A tryptophan on a helix of acylphosphatase, the target here, is the landmark of this binding site. An arginine sits beside it, a glycine-rich loop leads into its helix, and the target's C-terminal strand runs nearby.

Target sequence: MINYHLLVAGRVQGVGFRWATLEIANELGLVGWVKNRADGQVEIVVQGQHAAVRTFLKRIQAGPNRWAQVDRVQVKQENLADFADFSIREGF

Starting nanobody (VHH): QLQLVESGGGLVQAGGSLRLSCTASGSTLFWGWFRQGPGKEREFVAVIRVDTGKTYYVDSVKGRFTISRDNAKNTLYLQMNSLKSEDTAVYYCAALDLDKGDQEYWGKGTRVTVSS

Co-folded model of the target and the binder:
Amino acid sequence: MINYHLLVAGRVQGVGFRWATLEIANELGLVGWVKNRADGQVEIVVQGQHAAVRTFLKRIQAGPNRWAQVDRVQVKQENLADFADFSIREGF
Amino acid sequence: QLQLVESGGGLVQAGGSLRLSCTASGSTLFWGWFRQGPGKEREFVAVIRVDTGKTYYVDSVKGRFTISRDNAKNTLYLQMNSLKSEDTAVYYCAALDLDKGDQEYWGKGTRVTVSS
């Protein structure tokens, strides 16, 4: 089990990014959350089995849908937390 | 411009039920309900992917809330049963436009208050 904190930069807000991220996390059996930041980035906390989290990161880096353009992903490993699901949060 | 109009909010006693409705003026790809409780960030409650019918729920509402659609009326529903005080929030309807795919639209919200 591992926890990654991601900051995603590019054309990532207003392009259905958070909704696509929810779908991918559920497909991979991952927990955590995704939200928009006021600085235009998307912020993700994702937790689960190491292989699934790495697959998730690869999907995010490639762009989780055809409208998003991911320029950079900043990754930080963090301590495990208590999550029951993967959620979309609003951050403006 | 996709328009979303919510209705069905109100005051209800704990343990009670409410059904929220959201009528859309156009086609949707993802369609769902979000809520913002007092002093909290807005977070998703339930979402449906329209083309597959697959649904997603936040864990705190599983087994109590049901999302559904009426295609003929282009209306999304949220049936809320066994309501708790922590369900008190402004509930927002939100969608991605099917035709544009990259635009998110939000309703103005409907208030739900659960009294003990």

The structures and the direction of every change in binding are computed, with no measurement to confirm them. Numbering runs sequentially along each chain rather than by an antibody scheme.

At the start, binder F30, F34, V47, A94, L96 and E104 surround that tryptophan, target W19. Each design is compared with the template, the best sequence so far.

The first design, G101K, is predicted to bind much more weakly. Binder G101, in the CDR3 loop, only grazes target V15 and W67, and with lysine there the nanobody has no reliable placement. The loop may need glycine's small size or backbone freedom.

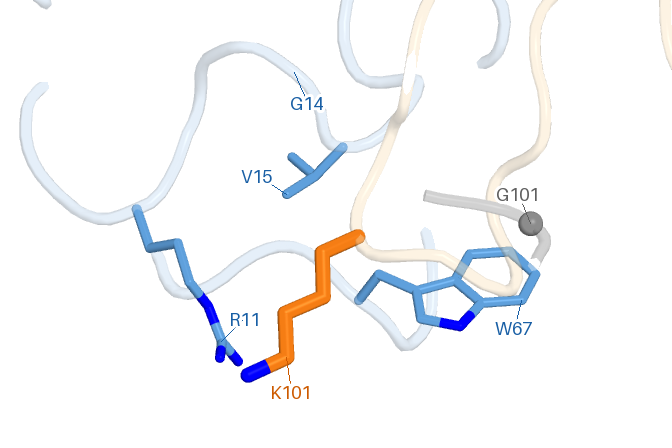
G101K laid onto the template's pose near target R11, G14, V15 and W67, with the old side chain gray, the new one orange and target residues blue. Here and below, any dashes link polar atoms that lie close in one sampled model; a bond that most other predictions lack is treated as absent in the text.

G101W brings a large predicted loss too. An aromatic ring could in principle stack against target W67, but no dependable binding geometry emerges. Two such different side chains faring alike suggests that the trouble is bulk or loop shape.

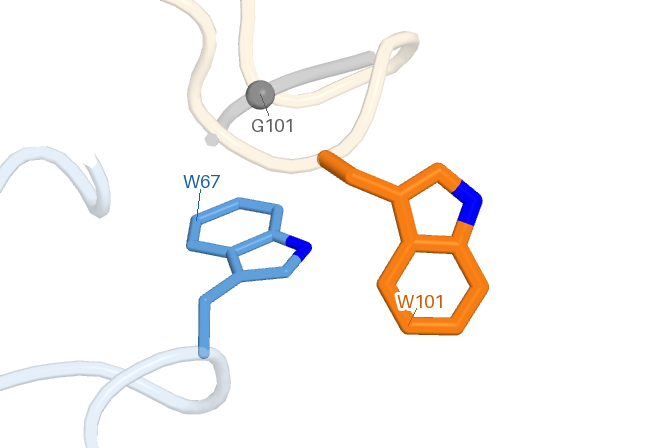
G101W laid onto the template's pose, beside target W67.

K100S leaves predicted binding about the same. The lysine has no lasting contact with the target, whereas the serine residue makes a backbone hydrogen bond to target W67. This brings no evident advantage, and the template keeps K100.

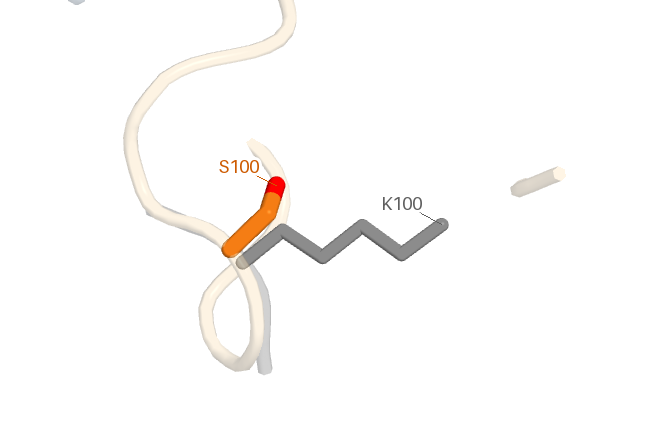
K100S, with no target residue close enough to be drawn.

D102E is expected to hurt badly. Binder D102 rests against target V15, in the loop before the helix. Glutamate keeps the charge and adds just one methylene, yet the modelled complex becomes uncertain, perhaps for lack of space.

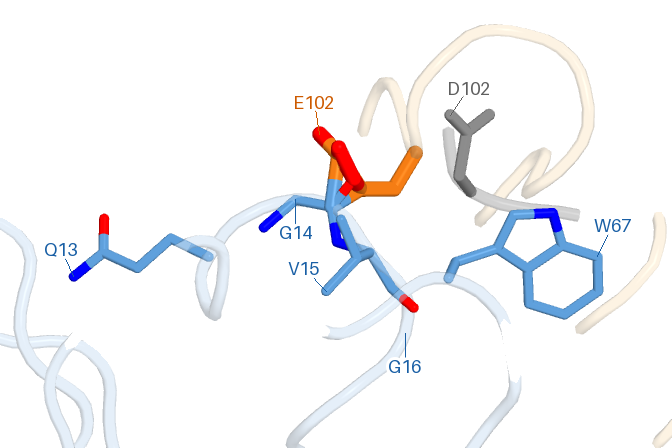
D102E with target Q13, G14, V15, G16 and W67.

With Y56Q, the nanobody is predicted to bind worse. The tyrosine lies against target L22 and N26 on the helix. The glutamine design docks differently, with Q56 touching target R11 and V15 and hydrogen bonding to the backbone of Q13. The broad ring probably helps hold the original orientation.

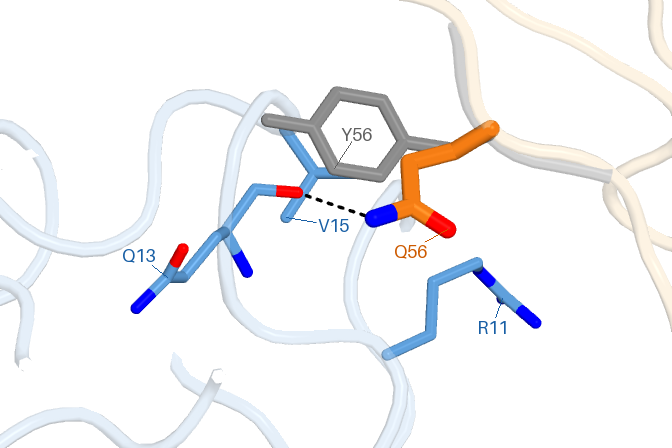
Y56Q with target R11, Q13 and V15, the old binder laid onto the new pose.

L96V, at the base of CDR3, is predicted to bind more tightly. Leucine contacts target G16 and W19; valine keeps the W19 contact, and binder F30 now reaches target E23. A shorter hydrophobic side chain may let the binder settle against the helix. This design becomes the template.

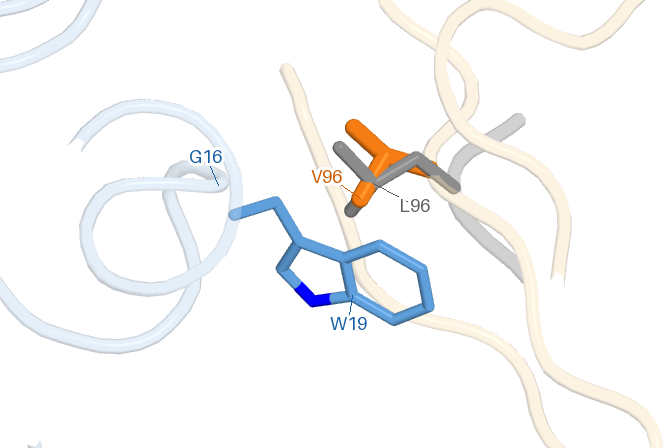
L96V next to target G16 and W19.

For G32W, the predicted loss is large. Binder G32 just brushes target W19, and the variant finds no convincing pose. Glycine probably leaves room for the target's tryptophan, room that a second indole would take.

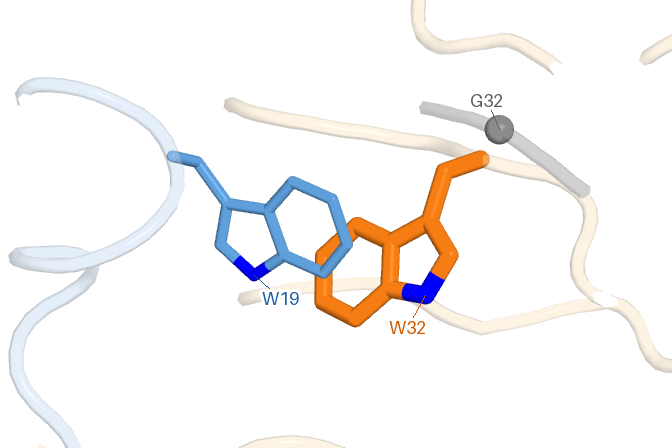
G32W beside target W19.

E104K is predicted to bind far worse. Binder E104 forms a salt bridge with target R18 and a hydrogen bond with W19. Lysine would face the arginine with a like charge and cannot accept a hydrogen bond from the indole, which may be why no clear binding mode remains.

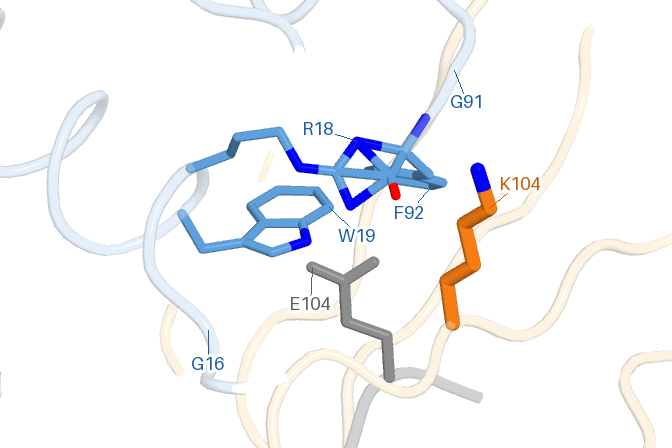
E104K among target G16, R18, W19, G91 and F92.

L98N is expected to help. The leucine only skims target R66 and W67, and the asparagine has no steady target partner, but binder D102 gains a backbone-to-backbone hydrogen bond with target G16. The benefit may be indirect, through the shape of CDR3. The template now carries L96V/L98N.

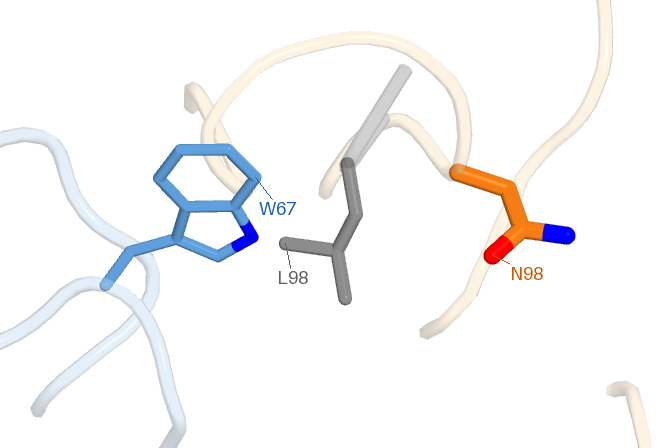
L98N near target W67.

V96E gives a steep predicted loss. In this template, binder V96 sits against both target G16 and W19, and with glutamate the binder cannot be placed with confidence. Burying a carboxylate against a largely nonpolar surface is likely to be costly.

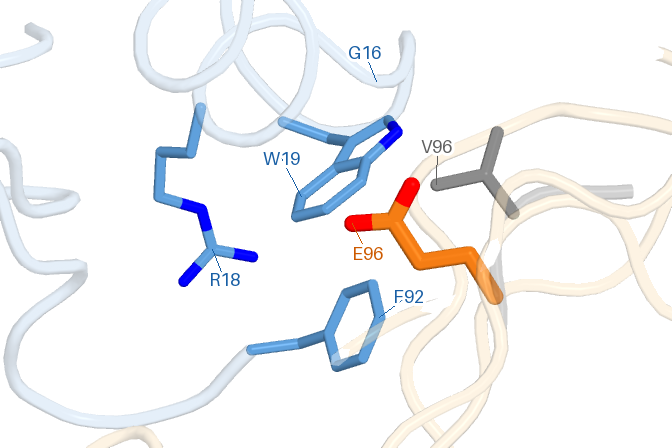
V96E with target G16, R18, W19 and F92.

The E104N design is predicted to bind much more weakly. Asparagine touches target F92 but gives up the glutamate's contacts with R18 and W19, presumably lacking both charge and reach. The effect spreads: binder V47 leaves target L22, and binder D102 loses target G16 and W67.

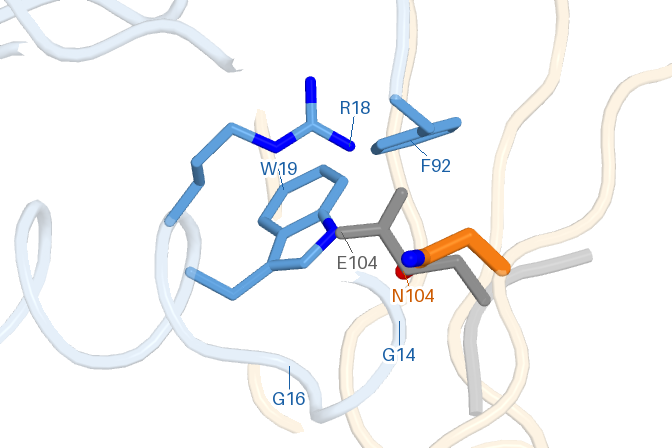
E104N with target G14, G16, R18, W19 and F92.

V96L, which restores the starting residue, is expected to hurt greatly. Leucine touches target G16 and W19 just as valine does, but binder V47 loses target L22, and the hydrogen bond between binder D102 and target G16 disappears. The extra bulk may prop the surfaces apart.

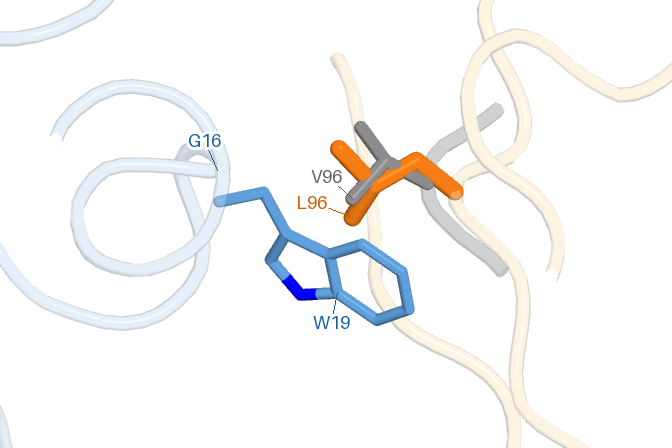
V96L next to target G16 and W19.

D102R is predicted to bind worse. Like aspartate, arginine lies against target V15 and W67 and keeps the backbone hydrogen bond with G16. These contacts do not explain the difference.

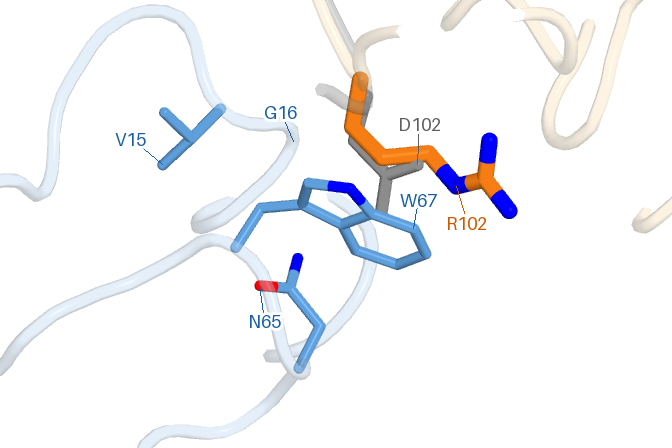
D102R with target V15, G16, N65 and W67.

E104Y brings a heavy predicted loss. Tyrosine cannot replace the glutamate's salt bridge with target R18, and no trustworthy pose results. With lysine and asparagine also faring poorly, the spot beside target R18 and W19 appears to call for a carboxylate.

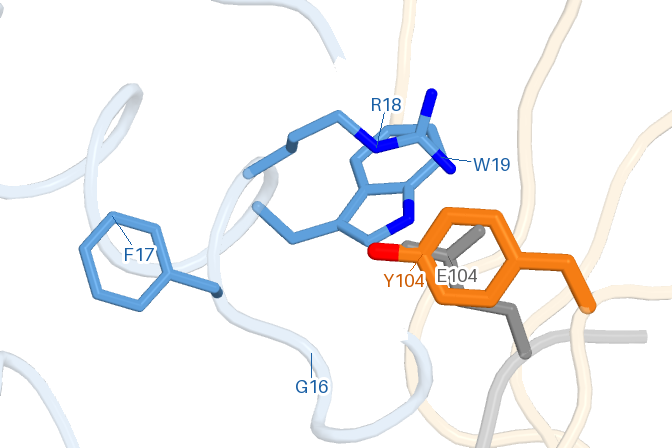
E104Y with target G16, F17, R18 and W19.

D102G yields a predicted gain. Glycine gives up the packing against target V15 and W67 but retains the backbone hydrogen bond with G16. Since the longer glutamate and arginine each fare worse than aspartate, the backbone seems to matter most, and a side chain may get in its way. The edit joins the template.

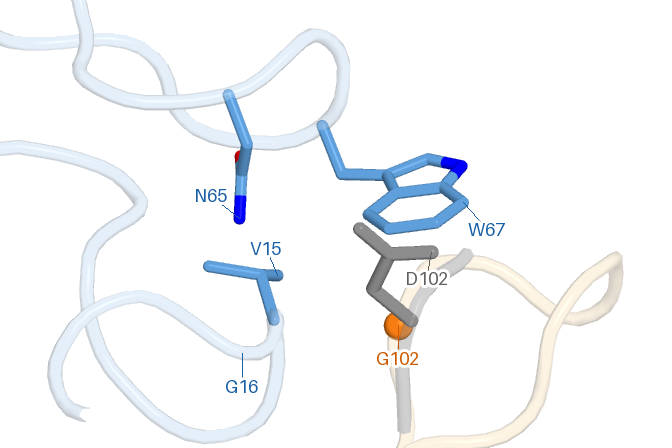
D102G with target V15, G16, N65 and W67.

Q103E makes no appreciable difference to predicted binding. Either residue only brushes target G14. Elsewhere, binder Y56 trades a hydrogen bond to target E23 for contact with L22, and binder W106 reaches target E90. The template keeps Q103.

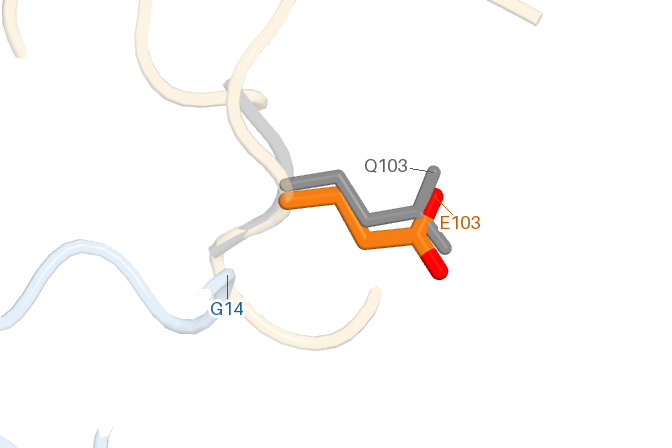
Q103E near target G14.

The best design overall is L96V/L98N/D102G, predicted to bind far better than the start, with a confidently modelled interface.

Final sequence: QLQLVESGGGLVQAGGSLRLSCTASGSTLFWGWFRQGPGKEREFVAVIRVDTGKTYYVDSVKGRFTISRDNAKNTLYLQMNSLKSEDTAVYYCAAVDNDKGGQEYWGKGTRVTVSS

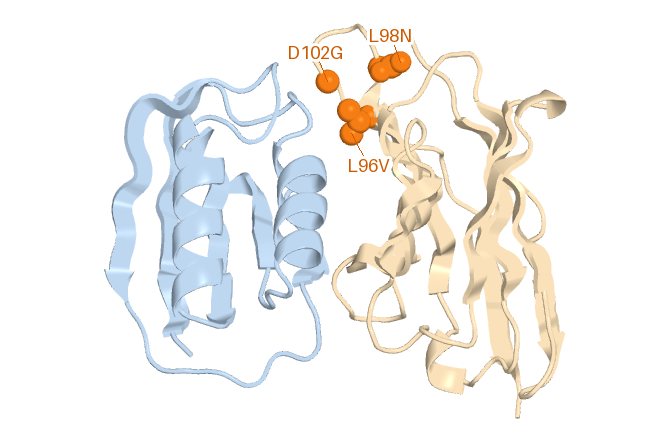
The whole final complex, target pale blue and binder pale orange, with the side chains that differ from the start as orange spheres.

The predictions favor a snug hydrophobic pocket for target W19, built from binder F30, F34, V47, A94 and a compact V96, with G32 leaving space. They favor glutamate at binder position 104 to engage target R18 and W19, and tyrosine at 56 against the helix. Binder R49 pairs with target E23, and binder F44 covers target L22, S87 and I88, though neither position is varied here.

In CDR3, the predictions prefer glycine at 101 and 102 and asparagine over leucine at 98, apparently so that the binder's backbone can meet target G16. The edits they disfavor are those that add bulk at binder positions 32, 96, 101 or 102, put a negative charge at 96, or remove the one at 104.